# Side-chain swaps in a nanobody against a DUF2299 protein

The target was a DUF2299 domain-containing protein from Thermoprotei, possibly just one domain of it.

Target sequence: MEEEYIDVHEGGREYWLQKIADHIKLRGFRYEAHGDNIRIILERGVTIDFGSEPEGLCFYSRVMLPSGDDHDEINDYISDMSIFIKIASIMPRPVSYVVDESMSDYKILNMKRCFKSFEEVINVIDRLYDHFSQEGRNTSE

Starting nanobody (VHH): QVQLQESGGGLVQAGGSLRLSCAASGSIDSDSVMGWYRQAPGKQREFVAISGGDHTIIAGSVKGRFTISRDNAKNTVYLQMNSLEPEDTAVYYCNVLDGDDLYWGQGTQVTVSA

Computed backbone of the complex, before any changes:
Amino acid sequence: MEEEYIDVHEGGREYWLQKIADHIKLRGFRYEAHGDNIRIILERGVTIDFGSEPEGLCFYSRVMLPSGDDHDEINDYISDMSIFIKIASIMPRPVSYVVDESMSDYKILNMKRCFKSFEEVINVIDRLYDHFSQEGRNTSE
Amino acid sequence: QVQLQESGGGLVQAGGSLRLSCAASGSIDSDSVMGWYRQAPGKQREFVAISGGDHTIIAGSVKGRFTISRDNAKNTVYLQMNSLEPEDTAVYYCNVLDGDDLYWGQGTQVTVSA
């Protein structure tokens, strides 16, 4: 059993985020990486963001909770939610959820999962690739 | 095509319980997203609970009172509704997203009297 521990308190944050960005690039994800801002962009524009926190390297994702009178609008939100649920299903438990209700018109569901083991982070990224790259290739091209 | 049949709605006094069921015709993937939404008169249809994969997500307004569960062998999703309040009065809709295909039930009325 091999584990590589993440040191997020010293210059290690920049090192680990760069290793994540390199791995995302190697897999061929659609992504944005600008300084400390690393983001995978999945189907429908649902994203996974990466952050460095005291508890480790963290995955974040967010989705609007479905609501609306227009069938097309609520169906779009449900489809976005399905991508979010697939992301959550790939994460080892427990996963933290917070609903942001600061906007009066809609509610945003936020997901957070942090790891201290770099091997776990890479394994999750690889599982995300396996799940989403096959669906993308089968549907778009 | 998937068809959805909701059942279990009705009239109940505040503090009471109801269990809604939604049976899907045909075979659906265990990875499909099944959920419950509700629409009160004059309001938008809103999220209540969703089940997909190993995960459930429940709206904050009903967390602790409502529970979603799923029987994949029967292609059925359930909404257990406890400690009902008059504000829970609405038409409750079942929904299934199976792959790219999204299906709605016809709805079942839940009425909670004071």
């Amino acid at each position: 059993m091999e584990e590589e521990y993440i040191d997020v308190h010293e210059g290690g944050r920049e090192y680990w985020l760069q290793k994540i960005a390199d791995h995302i690039k190697l897999r061929g994800f659609r992504y944005e990486a600008h300084g400390d801002n690393i983001r995978i962009i999945l189907e429908r524009g649902v994203t996974i963001d990466f952050g460095s926190e005291p508890e480790g390297l963290c995955f974040y994702s967010r989705v609007m909770l479905p609501s609306g009178d227009d069938h097309d609008e609520i169906n779009d939100y449900i489809s976005d939610m399905s991508i979010f649920i697939k992301i959550a299903s790939i994460m080892p438990r427990p996963v933290s959820y917070v609903v942001d209700e600061s906007m009066s018109d809609y509610k945003i569901l936020n997901m957070k999962r942090c790891f201290k083991s770099f091997e776990e982070v890479i394994n999750v990224i690889d599982r995300l690739y396996d799940h989403f790259s096959q669906e993308g290739r089968n549907t778009s091209e | 095509q998937v068809q959805l049949q909701e059942s279990g709605g009705g009239l109940v006094q505040a503090g009471g319980s109801l269990r809604l069921s939604c049976a899907a015709s045909g075979s659906i993937d265990s990875d499909s997203v099944m959920g419950w939404y509700r629409q009160a008169p004059g309001k938008q249809r809103e999220f209540v609970a969703i089940s997909g994969g190993d995960h459930t997500i429940i709206a904050g307004s009903v967390k602790g009172r409502f529970t979603i569960s799923r029987d994949n062998a029967k292609n059925t999703v359930y909404l257990q509704m406890n400690s009902l309040e008059p504000e829970d009065t609405a038409v409750y809709y079942c929904n299934v997203l199976d792959g790219d295909d999204l299906y709605w039930g016809q709805g079942t009325q839940v009425t909670v009297s004071a």

The site ran from a loop around target Pro66, along a helical stretch through Ile78 and Ile85, to strand residues Tyr97 and Leu109. Numbering is sequential along each chain and follows no antibody scheme. All structures and binding outcomes here were predicted by computer, not measured.

## The CDRs along the helical face

With I57M, N95K and L102A, predicted affinity fell sharply, and no reliable pose emerged. In the starting binder, CDR2 Ile57 had rested on target Phe84 and Leu109. In CDR3, Asn95 had grazed target Ile78, while Leu102 covered Asn75 and Ile78. Adding charge and removing bulk beside an isoleucine may have hurt, but the swaps could not be separated.

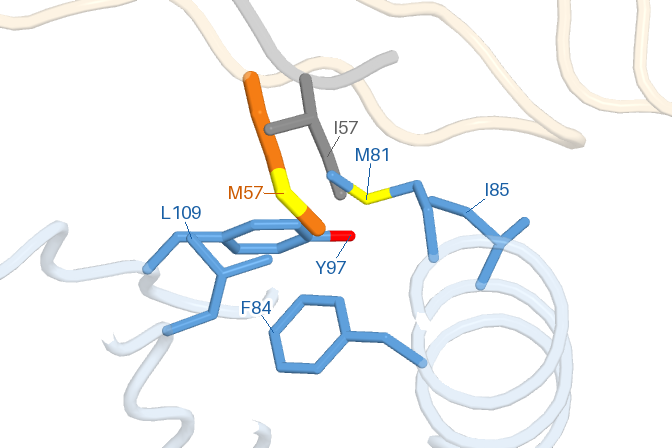
I57M near target Phe84 and Leu109, with the old side chain gray, the new one orange and target residues blue. Throughout, dashed lines are the polar contacts of just the one model drawn; the discussion ignores those that don't recur across predictions.

Relative to the running best, the CDR2 swaps G52T, G53S and H55E made a far poorer predicted binder. The glycines had brushed target Ser89, and binder His55 had hydrogen-bonded to target Tyr97 and the Ala88 backbone. The model could not place this design, leaving crowding and the new charge as untested explanations.

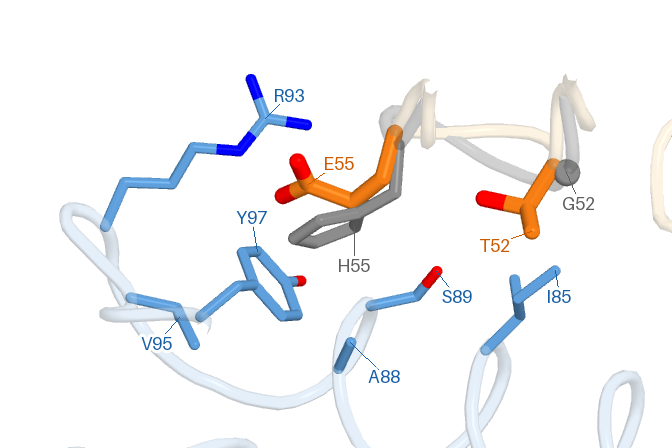
H55E and G52T laid onto the earlier pose, near target Ile85, Ala88, Ser89 and Tyr97.

What H55M, I57M and L102S did to predicted binding was lower it, again without a dependable pose. Methionine could not supply the hydrogen bonds of binder His55, and serine offered target Ile78 less nonpolar surface than leucine. No single swap could be blamed.

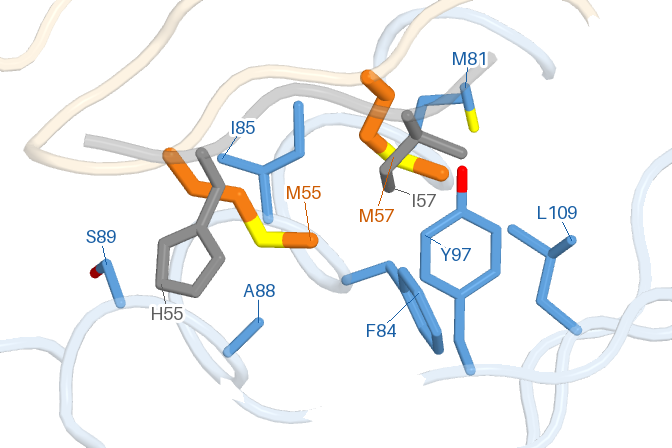
H55M and I57M near target Phe84, Ala88, Tyr97 and Leu109.

V33Y probably left the binder holding the target much less tightly. CDR1 Val33 had fitted against target Ser82 and Ile85. The tyrosine design found no convincing placement, suggesting too little room for a rigid ring.

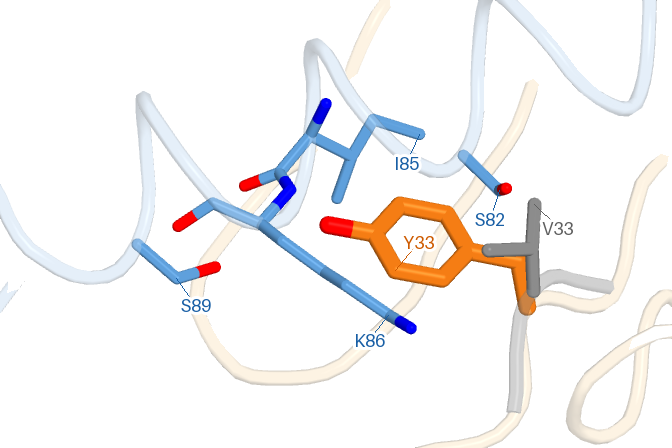
V33Y laid onto the earlier pose, near target Ser82, Ile85 and Lys86.

## CDR3 beside target Ile78

With L102F, predicted affinity rose, and this design became the running best. Phenylalanine met the same target residues as leucine, Asn75 and Ile78, perhaps covering them more fully with its flat ring. Elsewhere, binder Arg45 gained a hydrogen bond to target His71, while binder Asp54 lost a backbone hydrogen bond to target Arg93.

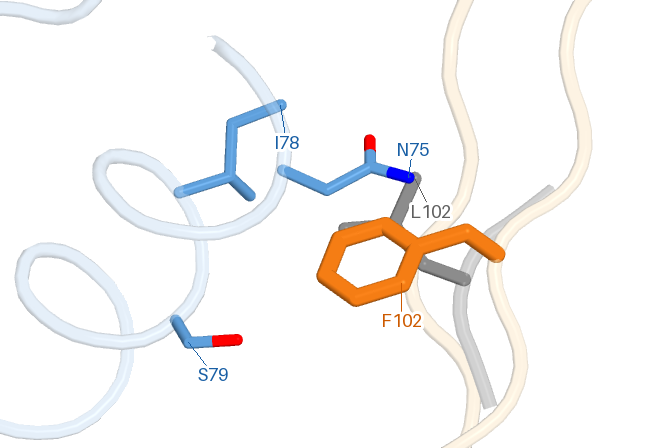
L102F near target Asn75, Ile78 and Ser79.

## CDR2 and CDR1 around target Ile85

Relative to the running best, H55Q made a better predicted binder and was carried forward. In the L102F design, histidine had touched target Ala88 and Ser89 and hydrogen-bonded to the Ser89 backbone. Glutamine touched both, reached Ile85 and hydrogen-bonded to Tyr97 instead, while binder Asp54 picked up a hydrogen bond to target Ser89. A flexible, neutral amide seemed to suit this partly polar patch.

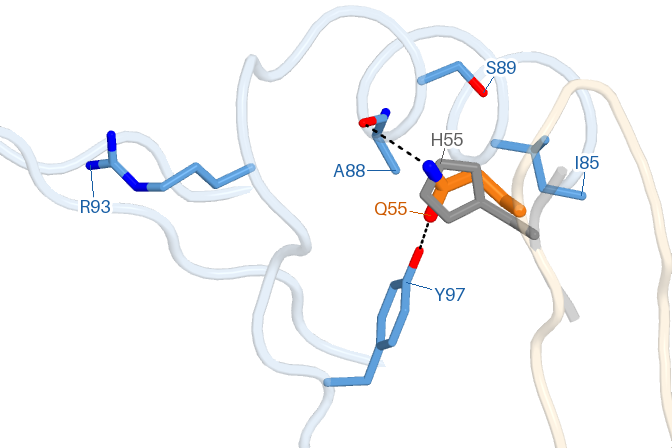
H55Q near target Ile85, Ala88, Ser89 and Tyr97.

What G52E did to predicted binding was lower it greatly. Where glycine had only skimmed target Ile85 and Ser89, glutamate pressed on Ile85 and Lys86. Binder Asp54 and Gln55 lost their hydrogen bonds to the target, and Gln55 left target Ala88. The added side chain apparently displaced its neighbors.

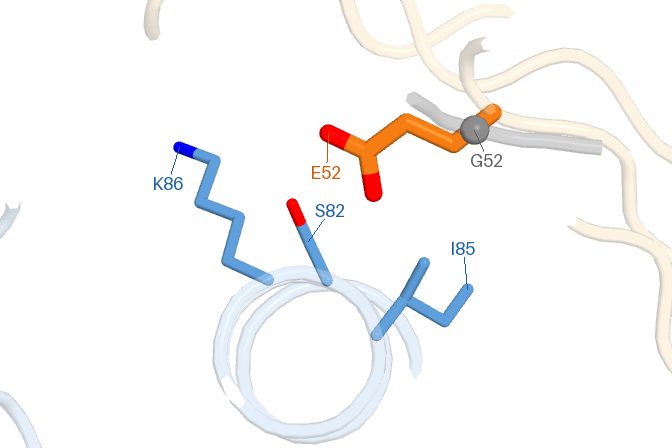
G52E near target Ser82, Ile85 and Lys86.

S32A probably left the binder holding the target about as tightly, and it was not kept. Neither serine nor alanine at this CDR1 position made a lasting target contact, which would explain why the hydroxyl mattered little.

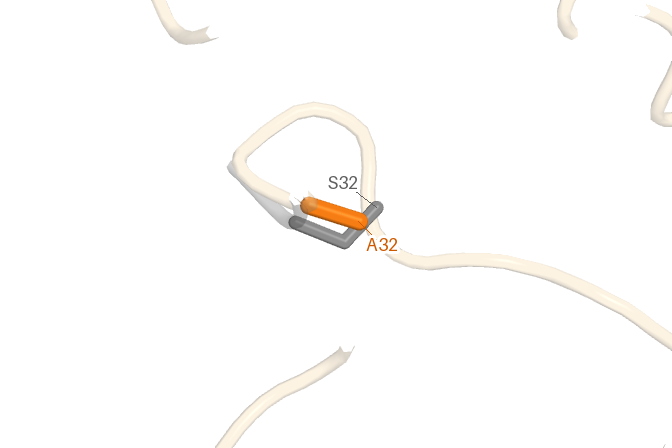
S32A, with no target residue close enough to be drawn.

With G53A, I57L and L97M, predicted affinity dropped steeply. Binder Ala53 lost glycine's faint contact with target Ser89. Leu57 kept target Ile85 and Tyr97 but traded Phe84 and Leu109 for Met81, while CDR3 Met97 extended from target Ile78 to Ser79 and Ser82. The binder shifted, losing framework contacts with target Pro66 and Gly68. That may have outweighed any local gain, though the responsible swap was unclear.

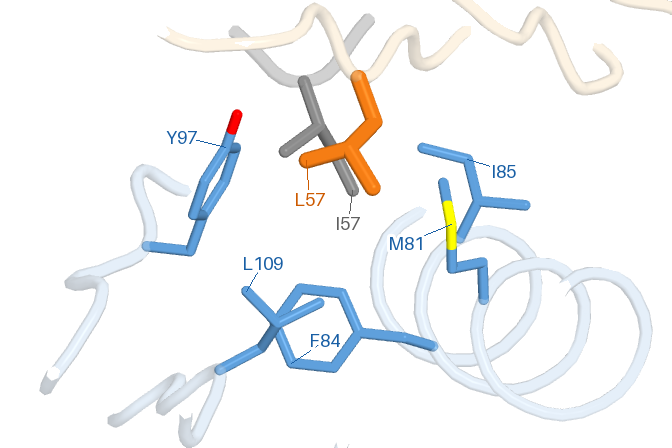
I57L near target Met81, Phe84, Ile85, Tyr97 and Leu109.

Relative to the running best, Q55K made a much poorer predicted binder, with no trustworthy pose. Glutamine had lain against target Ile85, Ala88 and Ser89 and hydrogen-bonded to Tyr97. Lysine cannot accept a hydrogen bond, and its charge may have been costly to bury there.

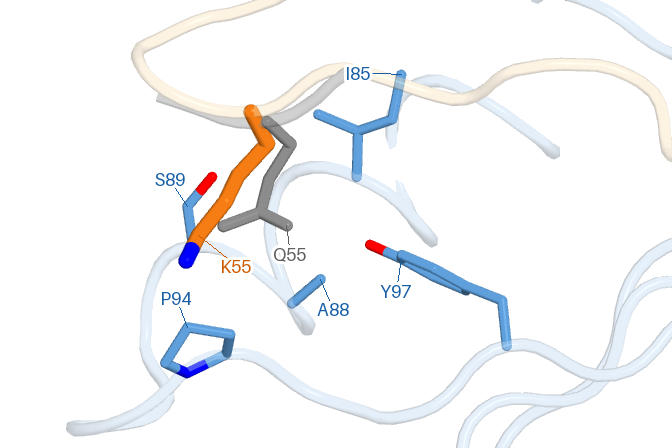
Q55K laid onto the earlier pose, near target Ile85, Ala88, Ser89 and Tyr97.

## CDR3 and the neighboring framework

What N95F did to predicted binding was reduce it severely. Both side chains touched target Ile78, but with phenylalanine, binder Tyr37 lost target Pro66 and Ile78, and binder Phe47 lost its backbone hydrogen bond to Pro66. New polar contacts with target Asp69 and Lys107 did not compensate. The ring may have wedged the framework out of position.

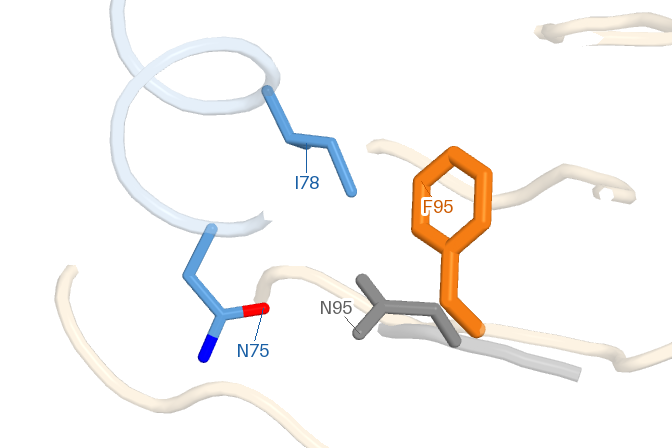
N95F near target Asn75 and Ile78.

The reversion F102L probably left the binder holding the target far less tightly. Leucine still reached target Asn75 and Ile78, although binder Asp54 lost its hydrogen bond to target Ser89. These contacts hardly explained so large a drop, but the result agreed with the earlier preference for phenylalanine.

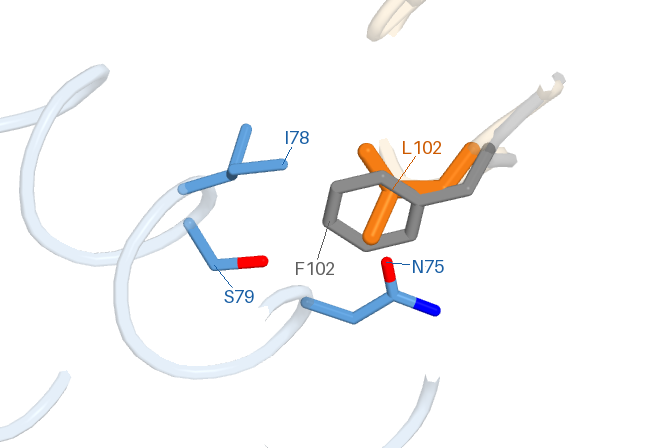
F102L near target Asn75, Ile78 and Ser79.

## CDR2 toward the target strands

With G52I, predicted affinity decreased. The binder shifted, and isoleucine lay on target Tyr97, whereas glycine had sat by Ile85 and Ser89. Binder Asp31 gained a salt bridge to target Arg93, but binder Val33, Tyr37 and Arg45 lost contacts with target Ser82, Ile78 and His71, respectively. As with glutamate, the original pose seemed unable to accommodate a side chain here.

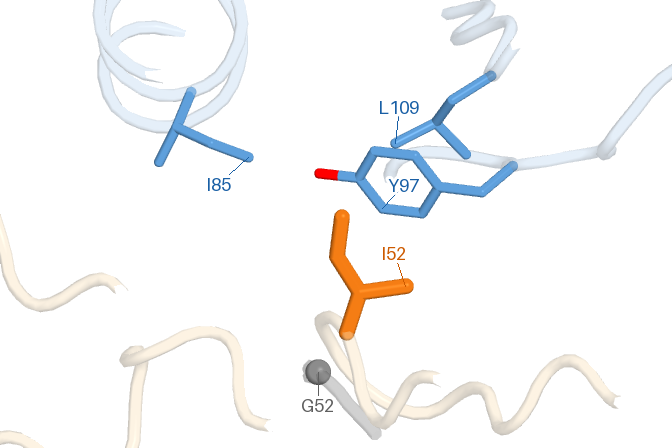
G52I near target Ile85, Tyr97 and Leu109, with the old binder laid onto the new pose.

Relative to the running best, G53R, D54E and Q55W made a far poorer predicted binder. Binder Glu54 traded a hydrogen bond with target Ser89 for a salt bridge with Arg93, but binder Arg53 brought a like charge near that same arginine. Trp55 lay on target Tyr97 and Leu109 without glutamine's hydrogen bond. The pose moved, shedding contacts with target Gly68, Ile78 and Ser82. Bulk and repulsion could both have contributed.

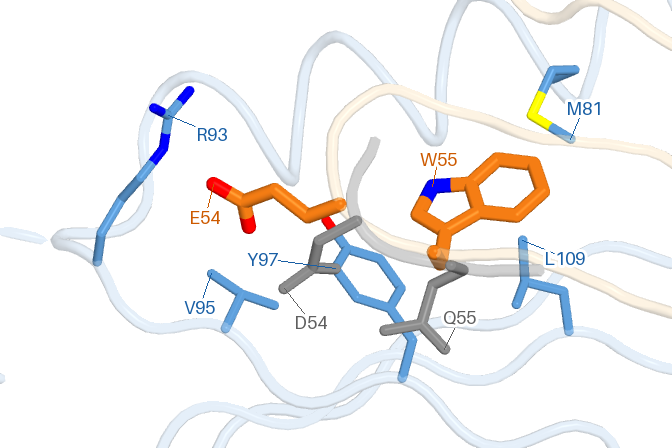
Q55W and D54E near target Arg93, Tyr97 and Leu109, with the old binder laid onto the new pose.

## Around target Ser82

What V33M did to predicted binding was leave it roughly unchanged, so valine stayed. Methionine kept target Ser82 and exchanged Ile85 for Ile78 and Met81. Binder Asp54 gained a salt bridge to target Arg93, while binder Ile57 lost target Phe84. The gains and losses appeared to cancel.

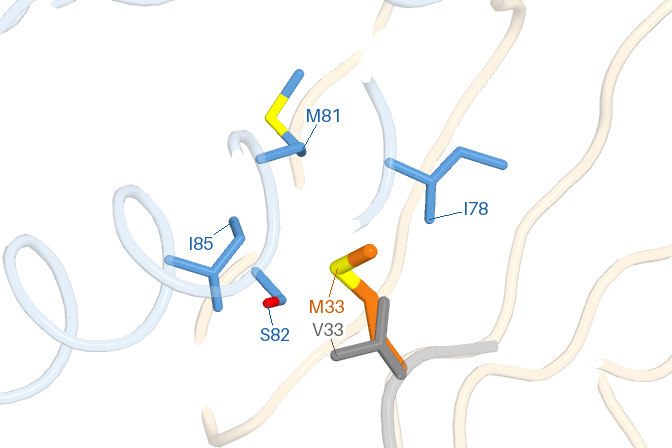
V33M near target Ile78, Met81, Ser82 and Ile85.

V33L, D54N and L97M probably left the binder holding the target more tightly, and all three were carried forward. Binder Leu33 kept valine's contacts with target Ser82 and Ile85, while Asn54 gave up the hydrogen bond to target Ser89. Binder Met97 spanned target Ile78, Ser79 and Ser82, where leucine had touched only Ile78. Broader helix coverage was a plausible cause, but methionine had also appeared in a losing design and was never tried alone.

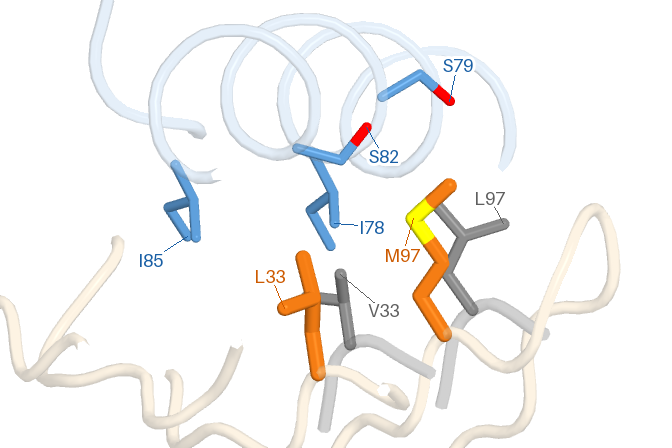
L97M and V33L near target Ile78, Ser79, Ser82 and Ile85.

With L33R, predicted affinity fell sharply, and the model settled on no credible pose. Leucine had nestled against target Ser82 and Ile85. Arginine's long, charged side chain was presumably a poor match for that partly nonpolar spot, with target Lys86 nearby.

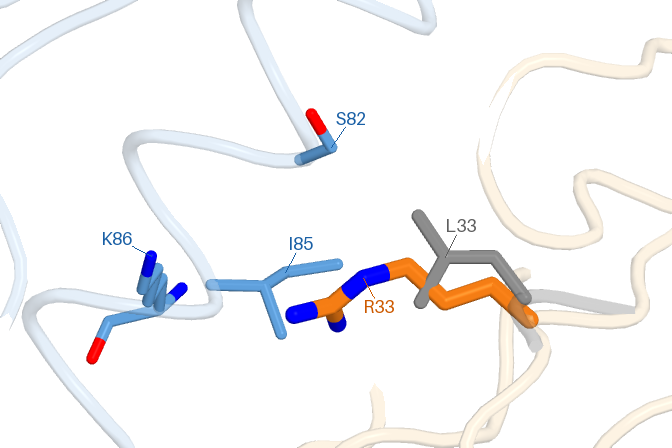
L33R laid onto the earlier pose, near target Ser82, Ile85 and Lys86.

## What the predictions favored

The overall best design carried V33L, D54N, H55Q, L97M and L102F. It was predicted to bind far better than the start, with a confidently modelled interface.

Final sequence: QVQLQESGGGLVQAGGSLRLSCAASGSIDSDSLMGWYRQAPGKQREFVAISGGNQTIIAGSVKGRFTISRDNAKNTVYLQMNSLEPEDTAVYYCNVMDGDDFYWGQGTQVTVSA

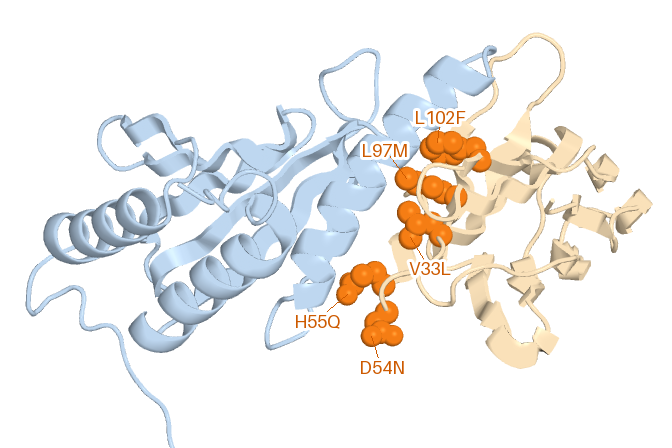
The whole final complex, with the target pale blue, the binder pale orange and the changed side chains as orange spheres.

The predictions favored nonpolar coverage of the target's helical face: phenylalanine at binder position 102 over target Asn75 and Ile78, and an aliphatic side chain at 33 beside target Ser82. Neutral glutamine was preferred at 55, hydrogen-bonding to target Tyr97. Binder Met97 along the helix and Ile57 on target Phe84 and Leu109 belonged to the best design, though neither position was tested alone.

The framework carried the rest. Binder Arg45 and Phe47 made backbone hydrogen bonds to target Gly68 and Pro66, binder Tyr37 covered target Pro66 and Ile78, and binder Trp104 hydrogen-bonded to target Asn75.

The predictions argued against replacing binder Gly52, and against tyrosine or arginine at 33, lysine at 55 and phenylalanine at 95. Designs that gained new contacts by shifting the whole binder were consistently expected to bind less well.